Designing a minibinder against a Bacillota universal stress protein

The target is a universal stress protein from Bacillota: MAFHYQTILVAVDGSTESELALKKAFKMAKLEEAKLVISYIIDNRPSATIEQYDRTIVEQTEKYGQEMLITYKKDAEEAGILDVEIALDYGSPKIKIPRDIADKYQADLIIAGATGINAVERLFIGSVSENIARRAKCDVLIVRKQH

The starting minibinder is: SDEDEEGEFSPEFRAELRRAEARIREIFARVAASGASRPSEADLEELVPSYRVIARSLGISDEEFEREVASRSPPGLALAFFQLHLAYLRRRR

This is the structural model for those sequences.
Amino acid sequence: MAFHYQTILVAVDGSTESELALKKAFKMAKLEEAKLVISYIIDNRPSATIEQYDRTIVEQTEKYGQEMLITYKKDAEEAGILDVEIALDYGSPKIKIPRDIADKYQADLIIAGATGINAVERLFIGSVSENIARRAKCDVLIVRKQH
Amino acid sequence: SDEDEEGEFSPEFRAELRRAEARIREIFARVAASGASRPSEADLEELVPSYRVIARSLGISDEEFEREVASRSPPGLALAFFQLHLAYLRRRR
């Protein structure tokens, strides 16, 4: 039997819409018997002038992000997905996800929420989801909150 | 307005930002002193007013900020605050 998708990448950031995207990714990965990669990108590029206080914020972000991904992996396994991997990385999500992470895992579908806490990028640079759709070399599914 | 014609924050808003940063630092220091590995739900609630100011500095309206706060569970809210803070630190440089 031919599968439509073999590797599904879902981008999460702890927002309500990214969690909706995650739930949809669970259903699709189970149906397709696909590998699921759950990714979170910390947008913090190190600088030689980072103060100790700033380093504490980075460390807390890493800790919360890692714990969130571990929890999501457990949720995926409980939903019956057999092949689940988590990916924590650094950089610009709008570039990292559709290029570096998607290439690394050979994703043939990227799932993302329509909006998220990256409001700065949404308001001034364009949304992460819009950039993922524009830059990806594979299918993209943008999940929106229902009315 | 929070910015002048050159895109610089007003002295008054800069003072508000410094107060927000100081409050956030104080709360994190308290959490660390208690031996906790991370802020509690009560700590996160206490952080809301200061991160509202941080969000304003990034062009996020109070309405948008309150919507995000209301829609997130405590772990999701913590991550949102840290992402806002990282964006703030990146912009400052």

Every structure and binding outcome described here is a computed prediction, with no affinity measurement behind it.

The first variant changes binder Glu64 to Asp and Phe82 to Gln. Predicted affinity falls sharply. In the starting design, Glu64 forms a salt bridge with target Arg122, and Phe82 lies against target Gln60, Thr61 and Tyr64. The variant cannot be placed reliably on the target, so its contacts are unknown. Losing the aromatic ring is a plausible cause, though neither swap is isolated. The starting design remains the baseline.

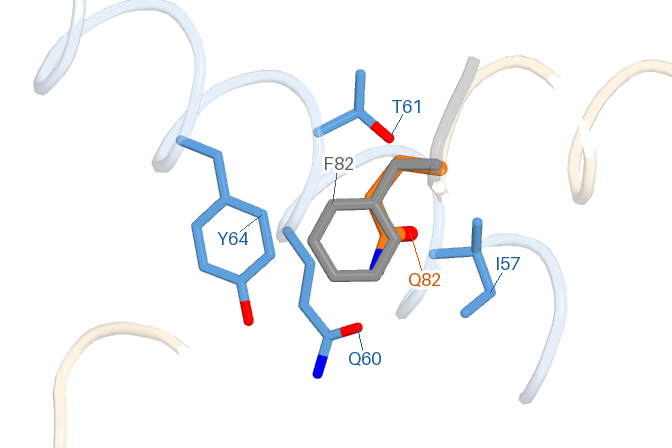
Binder Phe82 to Gln, with the old side chain gray, the new one orange, and target Ile57, Gln60, Thr61 and Tyr64 blue. In every panel, a dashed line is a polar contact in that particular model; the text counts only contacts that most of the models share.

Swapping binder Ser37 to Gly and Leu89 to Ile leaves predicted binding unchanged. Gly37, in a loop, makes a backbone hydrogen bond to target Lys63, which serine only grazed, while residue 89 rests against target Asp54 in either form. Neither swap is kept.

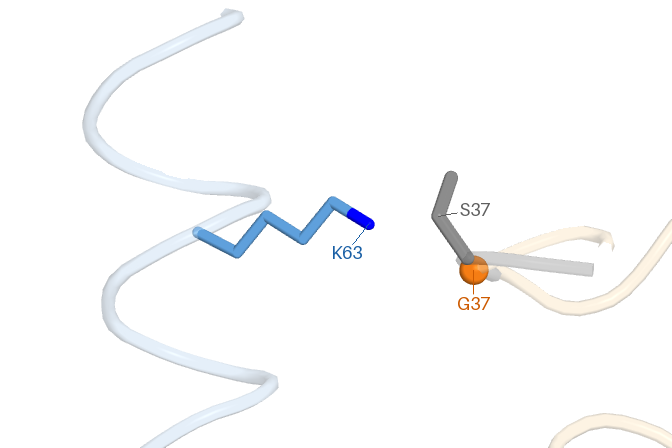
Binder Ser37 to Gly, beside target Lys63.

With binder Arg38 to Gln, predicted affinity is about the same. This loop residue stays against target Tyr64 and trades its salt bridge with target Glu67 for a hydrogen bond. A neutral polar partner apparently serves about as well as a charged one. The baseline keeps Arg38.

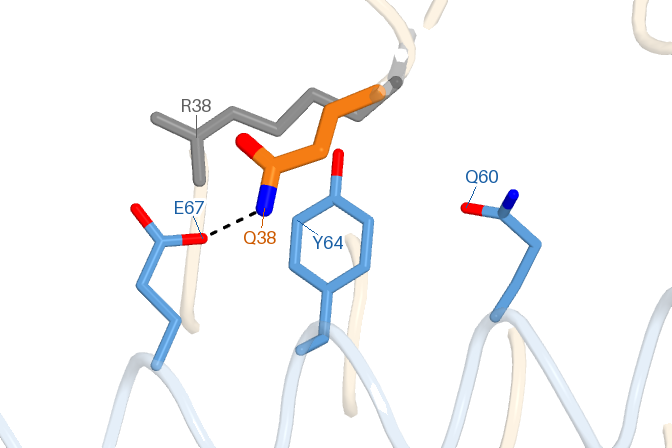
Binder Arg38 to Gln, with target Gln60, Tyr64 and Glu67.

Changing binder Leu86 to Met, in helix 4, makes no real difference to predicted binding. Leucine touches target Ile57, Val58 and Thr61, whereas the flexible methionine reaches target Pro46. One hydrophobic contact may compensate for another, and Leu86 stays.

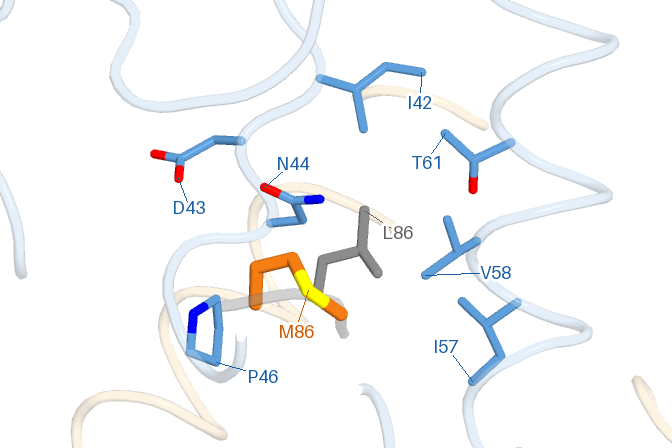
Binder Leu86 to Met, with target residues including Pro46, Ile57, Val58 and Thr61.

The next variant combines binder Pro75 to Leu and Leu84 to Tyr, both in helix 4. Predicted binding is greatly improved. Proline only brushed target Tyr64, but leucine settles against both Tyr64 and Met68. Tyr84 meets target Ala119, where Leu84 had no lasting partner. Covering more nonpolar surface probably helps, although the credit cannot be divided between the swaps. Both enter the new baseline.

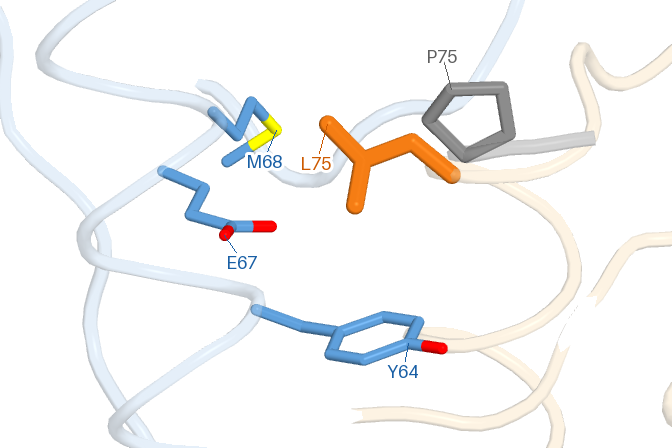
Binder Pro75 to Leu, with target Tyr64, Glu67 and Met68.

Swapping binder Pro39 to Arg and Leu79 to Phe gives a poorer predicted binder. Arg39 loses proline's backbone hydrogen bond to target Tyr64 and pairs with target Glu67, while binder Arg38 lets go of both residues. Phe79 keeps leucine's contacts with target Tyr40, Tyr64, Gly65 and Met68 and extends to Asp13 and Gly14. The binder shifts, perhaps to accommodate the ring or the rearranged loop. Both swaps are dropped.

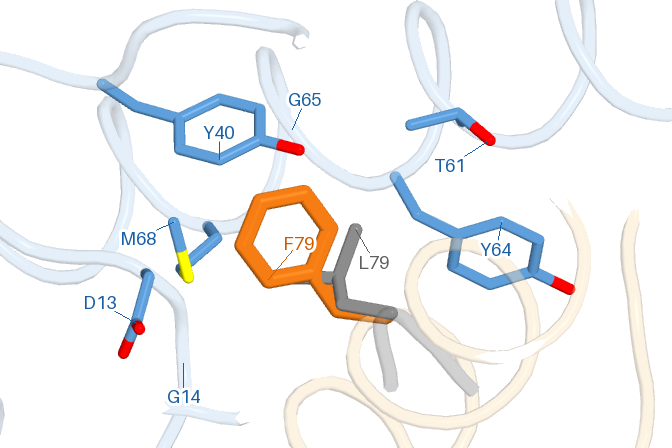
Binder Leu79 to Phe, with target residues including Asp13, Gly14, Tyr40, Tyr64 and Met68.

Binder Phe82 to Tyr is expected to reduce affinity. Either ring contacts target Ile57, Gln60, Thr61 and Tyr64, though binder Tyr84 now loses target Ala119. The local contacts do not explain the decline, but burying the added hydroxyl may be costly. Phe82 stays.

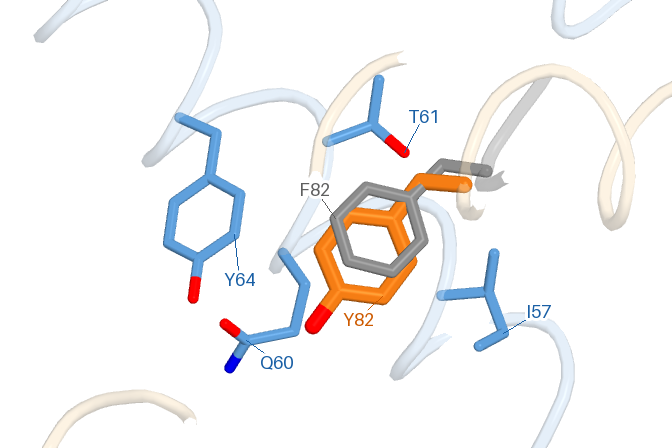
Binder Phe82 to Tyr, among target Ile57, Gln60, Thr61 and Tyr64.

With binder Phe28 to Ile, in helix 1, predicted affinity rises substantially. Both side chains touch target Ile57, but the binder repositions. Its Ala32 now meets target Gln60, its Gly35 makes a backbone hydrogen bond to target Lys63, and its Leu75 reaches target Glu67. Some contacts go, including that of binder Tyr84 with target Ala119. The smaller side chain may let helix 1 and the following loop sit closer. Ile28 joins Leu75 and Tyr84 in the baseline.

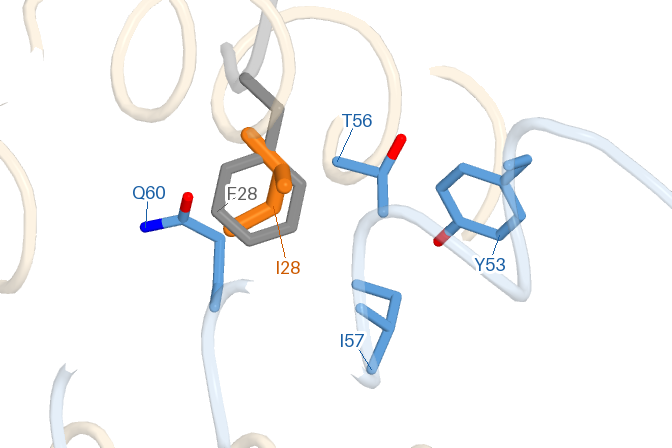
Binder Phe28 to Ile, with target Tyr53, Thr56, Ile57 and Gln60.

Binder Ala80 to Met leaves predicted binding unchanged. Neither residue at this helix 4 position engages the target consistently, so the longer side chain seems to add nothing to the interface. It is not adopted.

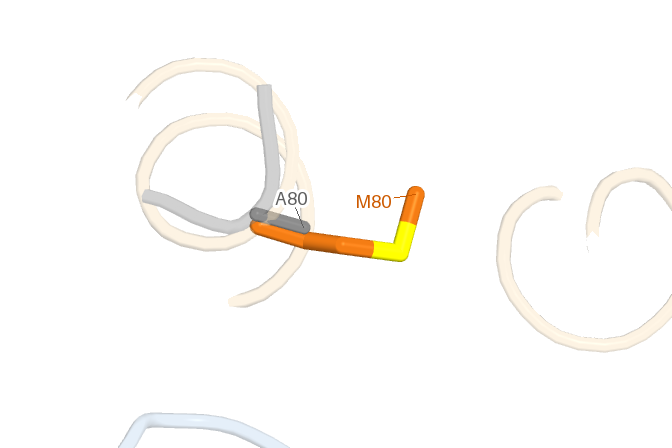
Binder Ala80 to Met, with no target residue near enough to draw.

Pairing binder Glu21 to Asp with Ser71 to Thr also leaves predicted affinity level. Residue 21 loses a glancing contact with target Tyr53, and residue 71 still only skims target Thr16. Target Ile57 exchanges binder Ile28 for Phe82 as a partner. Both swaps are conservative and appear peripheral, and neither is kept.

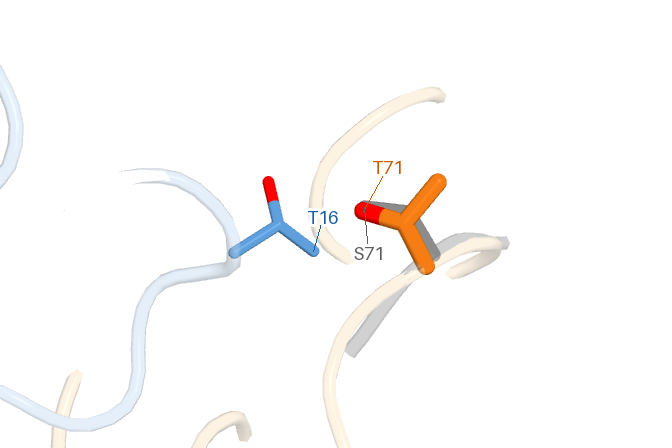
Binder Ser71 to Thr, beside target Thr16.

The variant with binder Ala32 to Ile and Ala80 to Val is a much poorer predicted binder. Ile32 still touches target Gln60, and Val80 gains target Ser15. However, binder Ile28 leaves target Ile57, and binder Gly35 loses its hydrogen bond to target Lys63. Extra bulk at position 32 may prop helix 1 away, though the branched valine could also contribute. The baseline stands.

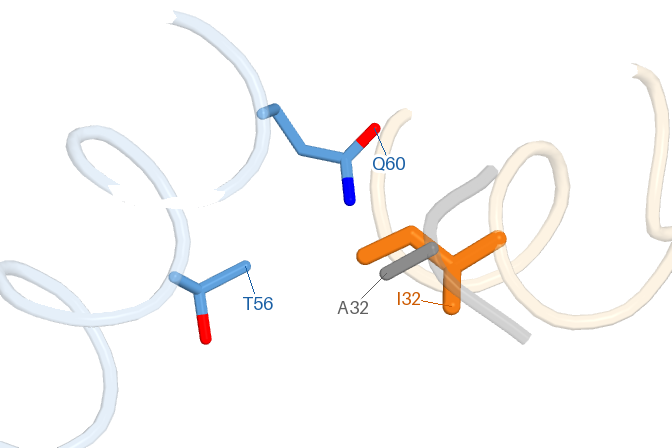
Binder Ala32 to Ile, with target Thr56 and Gln60.

After the swap of binder Glu64 to Met, in helix 3, predicted binding is essentially unchanged. In this baseline the glutamate only grazes target Asn118 and Val120, and methionine finds no regular partner. The salt bridge from binder Arg93 to target Asp54 also disappears, suggesting that it is dispensable. Glu64 is retained.

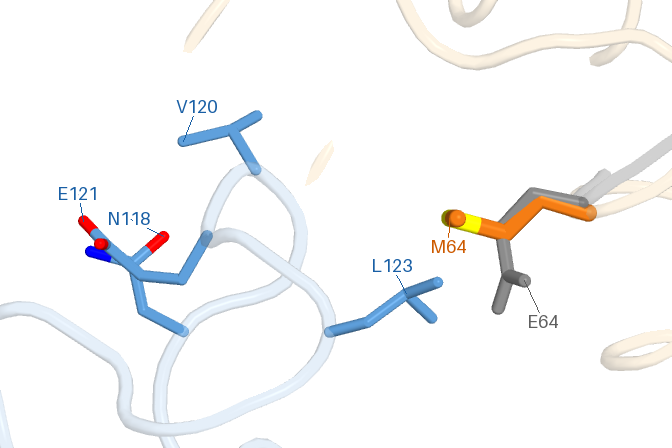
Binder Glu64 to Met, with target Asn118, Val120, Glu121 and Leu123.

Changing binder Arg72 to Gln and Tyr84 to Phe greatly reduces predicted binding. The loop arginine rested against target Ser15, whereas the shorter glutamine scarcely reaches Gly14 and Ser15. Phe84 gains target Asn118 and Val120, where tyrosine had no stable contact. The weakened loop contact may matter, but so may the missing hydroxyl. Both swaps are discarded.

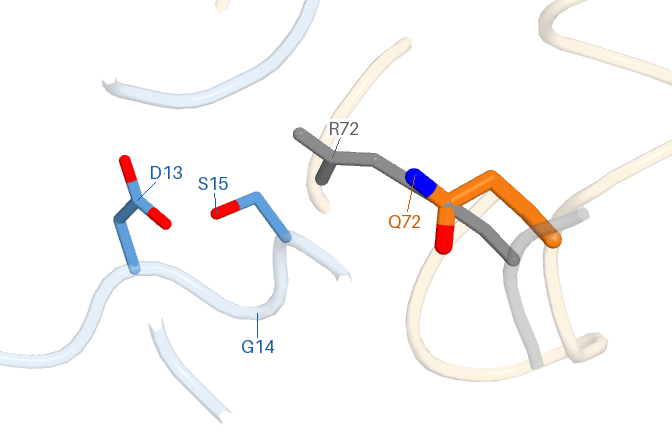
Binder Arg72 to Gln, with target Asp13, Gly14 and Ser15.

With binder Pro39 to Asp and Glu64 to Ser, predicted affinity falls steeply. Asp39 gives up proline's contact with target Tyr64, and Ser64 merely brushes target Glu121. Binder Ile28, Ala32 and Gly35 all lose their partners. Since position 64 tolerated methionine, suspicion falls on Asp39, whose charge may suit neither the target's Tyr64 ring nor its nearby Glu67. Serine is untested alone, however, and neither swap is kept.

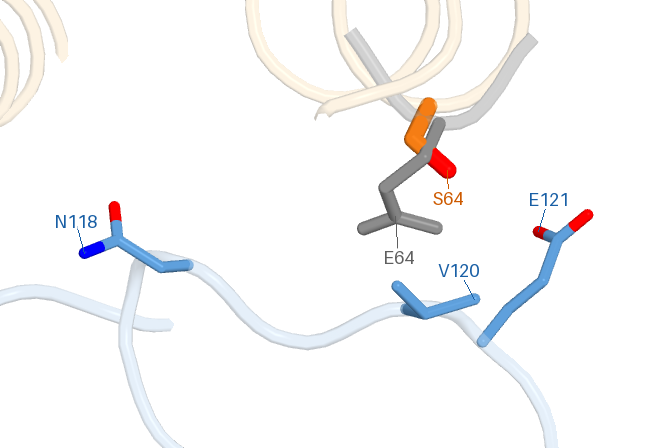
Binder Glu64 to Ser, with target Asn118, Val120 and Glu121.

Binder Ile28 to Gly is expected to reduce affinity severely. The contact with target Ile57 vanishes and the binder shifts, separating its Ala32 and Gly35 from target Gln60 and Lys63. Glycine offers no side chain and may also loosen the helix. Taken with the phenylalanine result, this suggests that a medium-sized hydrophobic residue fits best, and Ile28 stays.

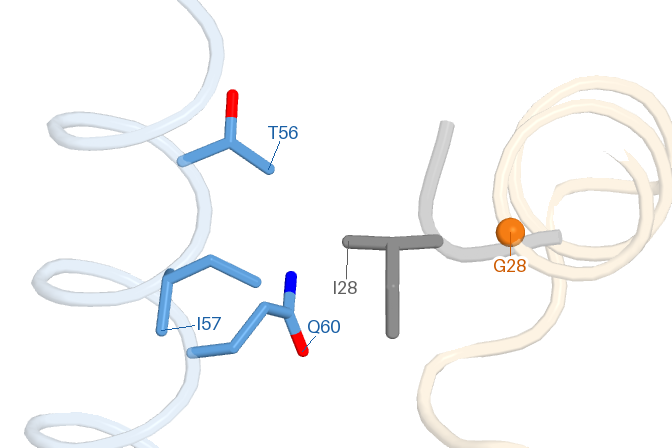
Binder Ile28 to Gly, with target Thr56, Ile57 and Gln60.

Swapping binder Ser37 to Pro and Arg38 to Pro yields a far poorer predicted binder. Pro37 sits more firmly against target Lys63 and Tyr64 than serine did, but Pro38 cannot keep the salt bridge to target Glu67. Binder Ala32 and His85 also lose their packing against target Gln60 and Tyr53, respectively. Glutamine was tolerated at position 38 earlier, so a stiffened loop or the lack of any polar partner for Glu67 is a likelier cause than charge alone. The swaps are not adopted.

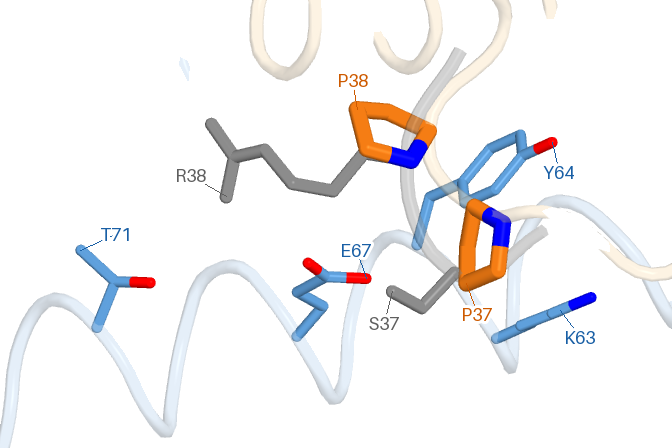
Binder Ser37 to Pro and Arg38 to Pro, with target Lys63, Tyr64, Glu67 and Thr71.

The best design overall carries Phe28 to Ile, Pro75 to Leu and Leu84 to Tyr. It is a far better predicted binder than the start, and its interface is modelled with confidence. Its sequence is: SDEDEEGEFSPEFRAELRRAEARIREIIARVAASGASRPSEADLEELVPSYRVIARSLGISDEEFEREVASRSPLGLALAFFQYHLAYLRRRR

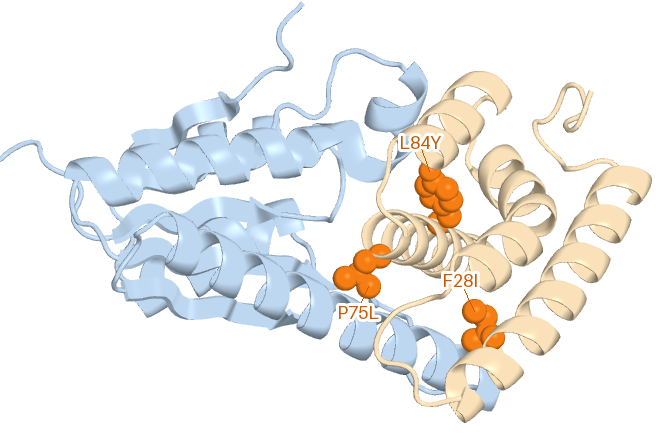
The final complex, with the target pale blue, the binder pale orange, and side chains that differ from the start as orange spheres.

The predictions favor a binder that lays a largely hydrophobic face along the target helix running from Tyr53 to Met68. Binder helix 4 supplies most of it: Leu75, Ala78 and Leu79 gather around target Tyr64, Phe82 covers target Gln60 and Thr61, and His85 and Leu86 meet target Ile57. At the edges, binder Arg90 pairs with target Asp43, and binder Arg72 leans on target Ser15. Binder Tyr84 accompanies Leu75, but its own contribution is unresolved.

Alongside this face, the predictions favor a medium-sized hydrophobic side chain at binder position 28, probably a small one at 32, and a loop that brings Gly35 to target Lys63, a hydrogen bond donor at 38 to target Glu67, and Pro39 to target Tyr64. They disfavor glycine at binder position 28 and added polarity at 82. On the evidence of paired swaps, they also argue against charge at 39, a larger residue at 79, and consecutive prolines at 37 and 38.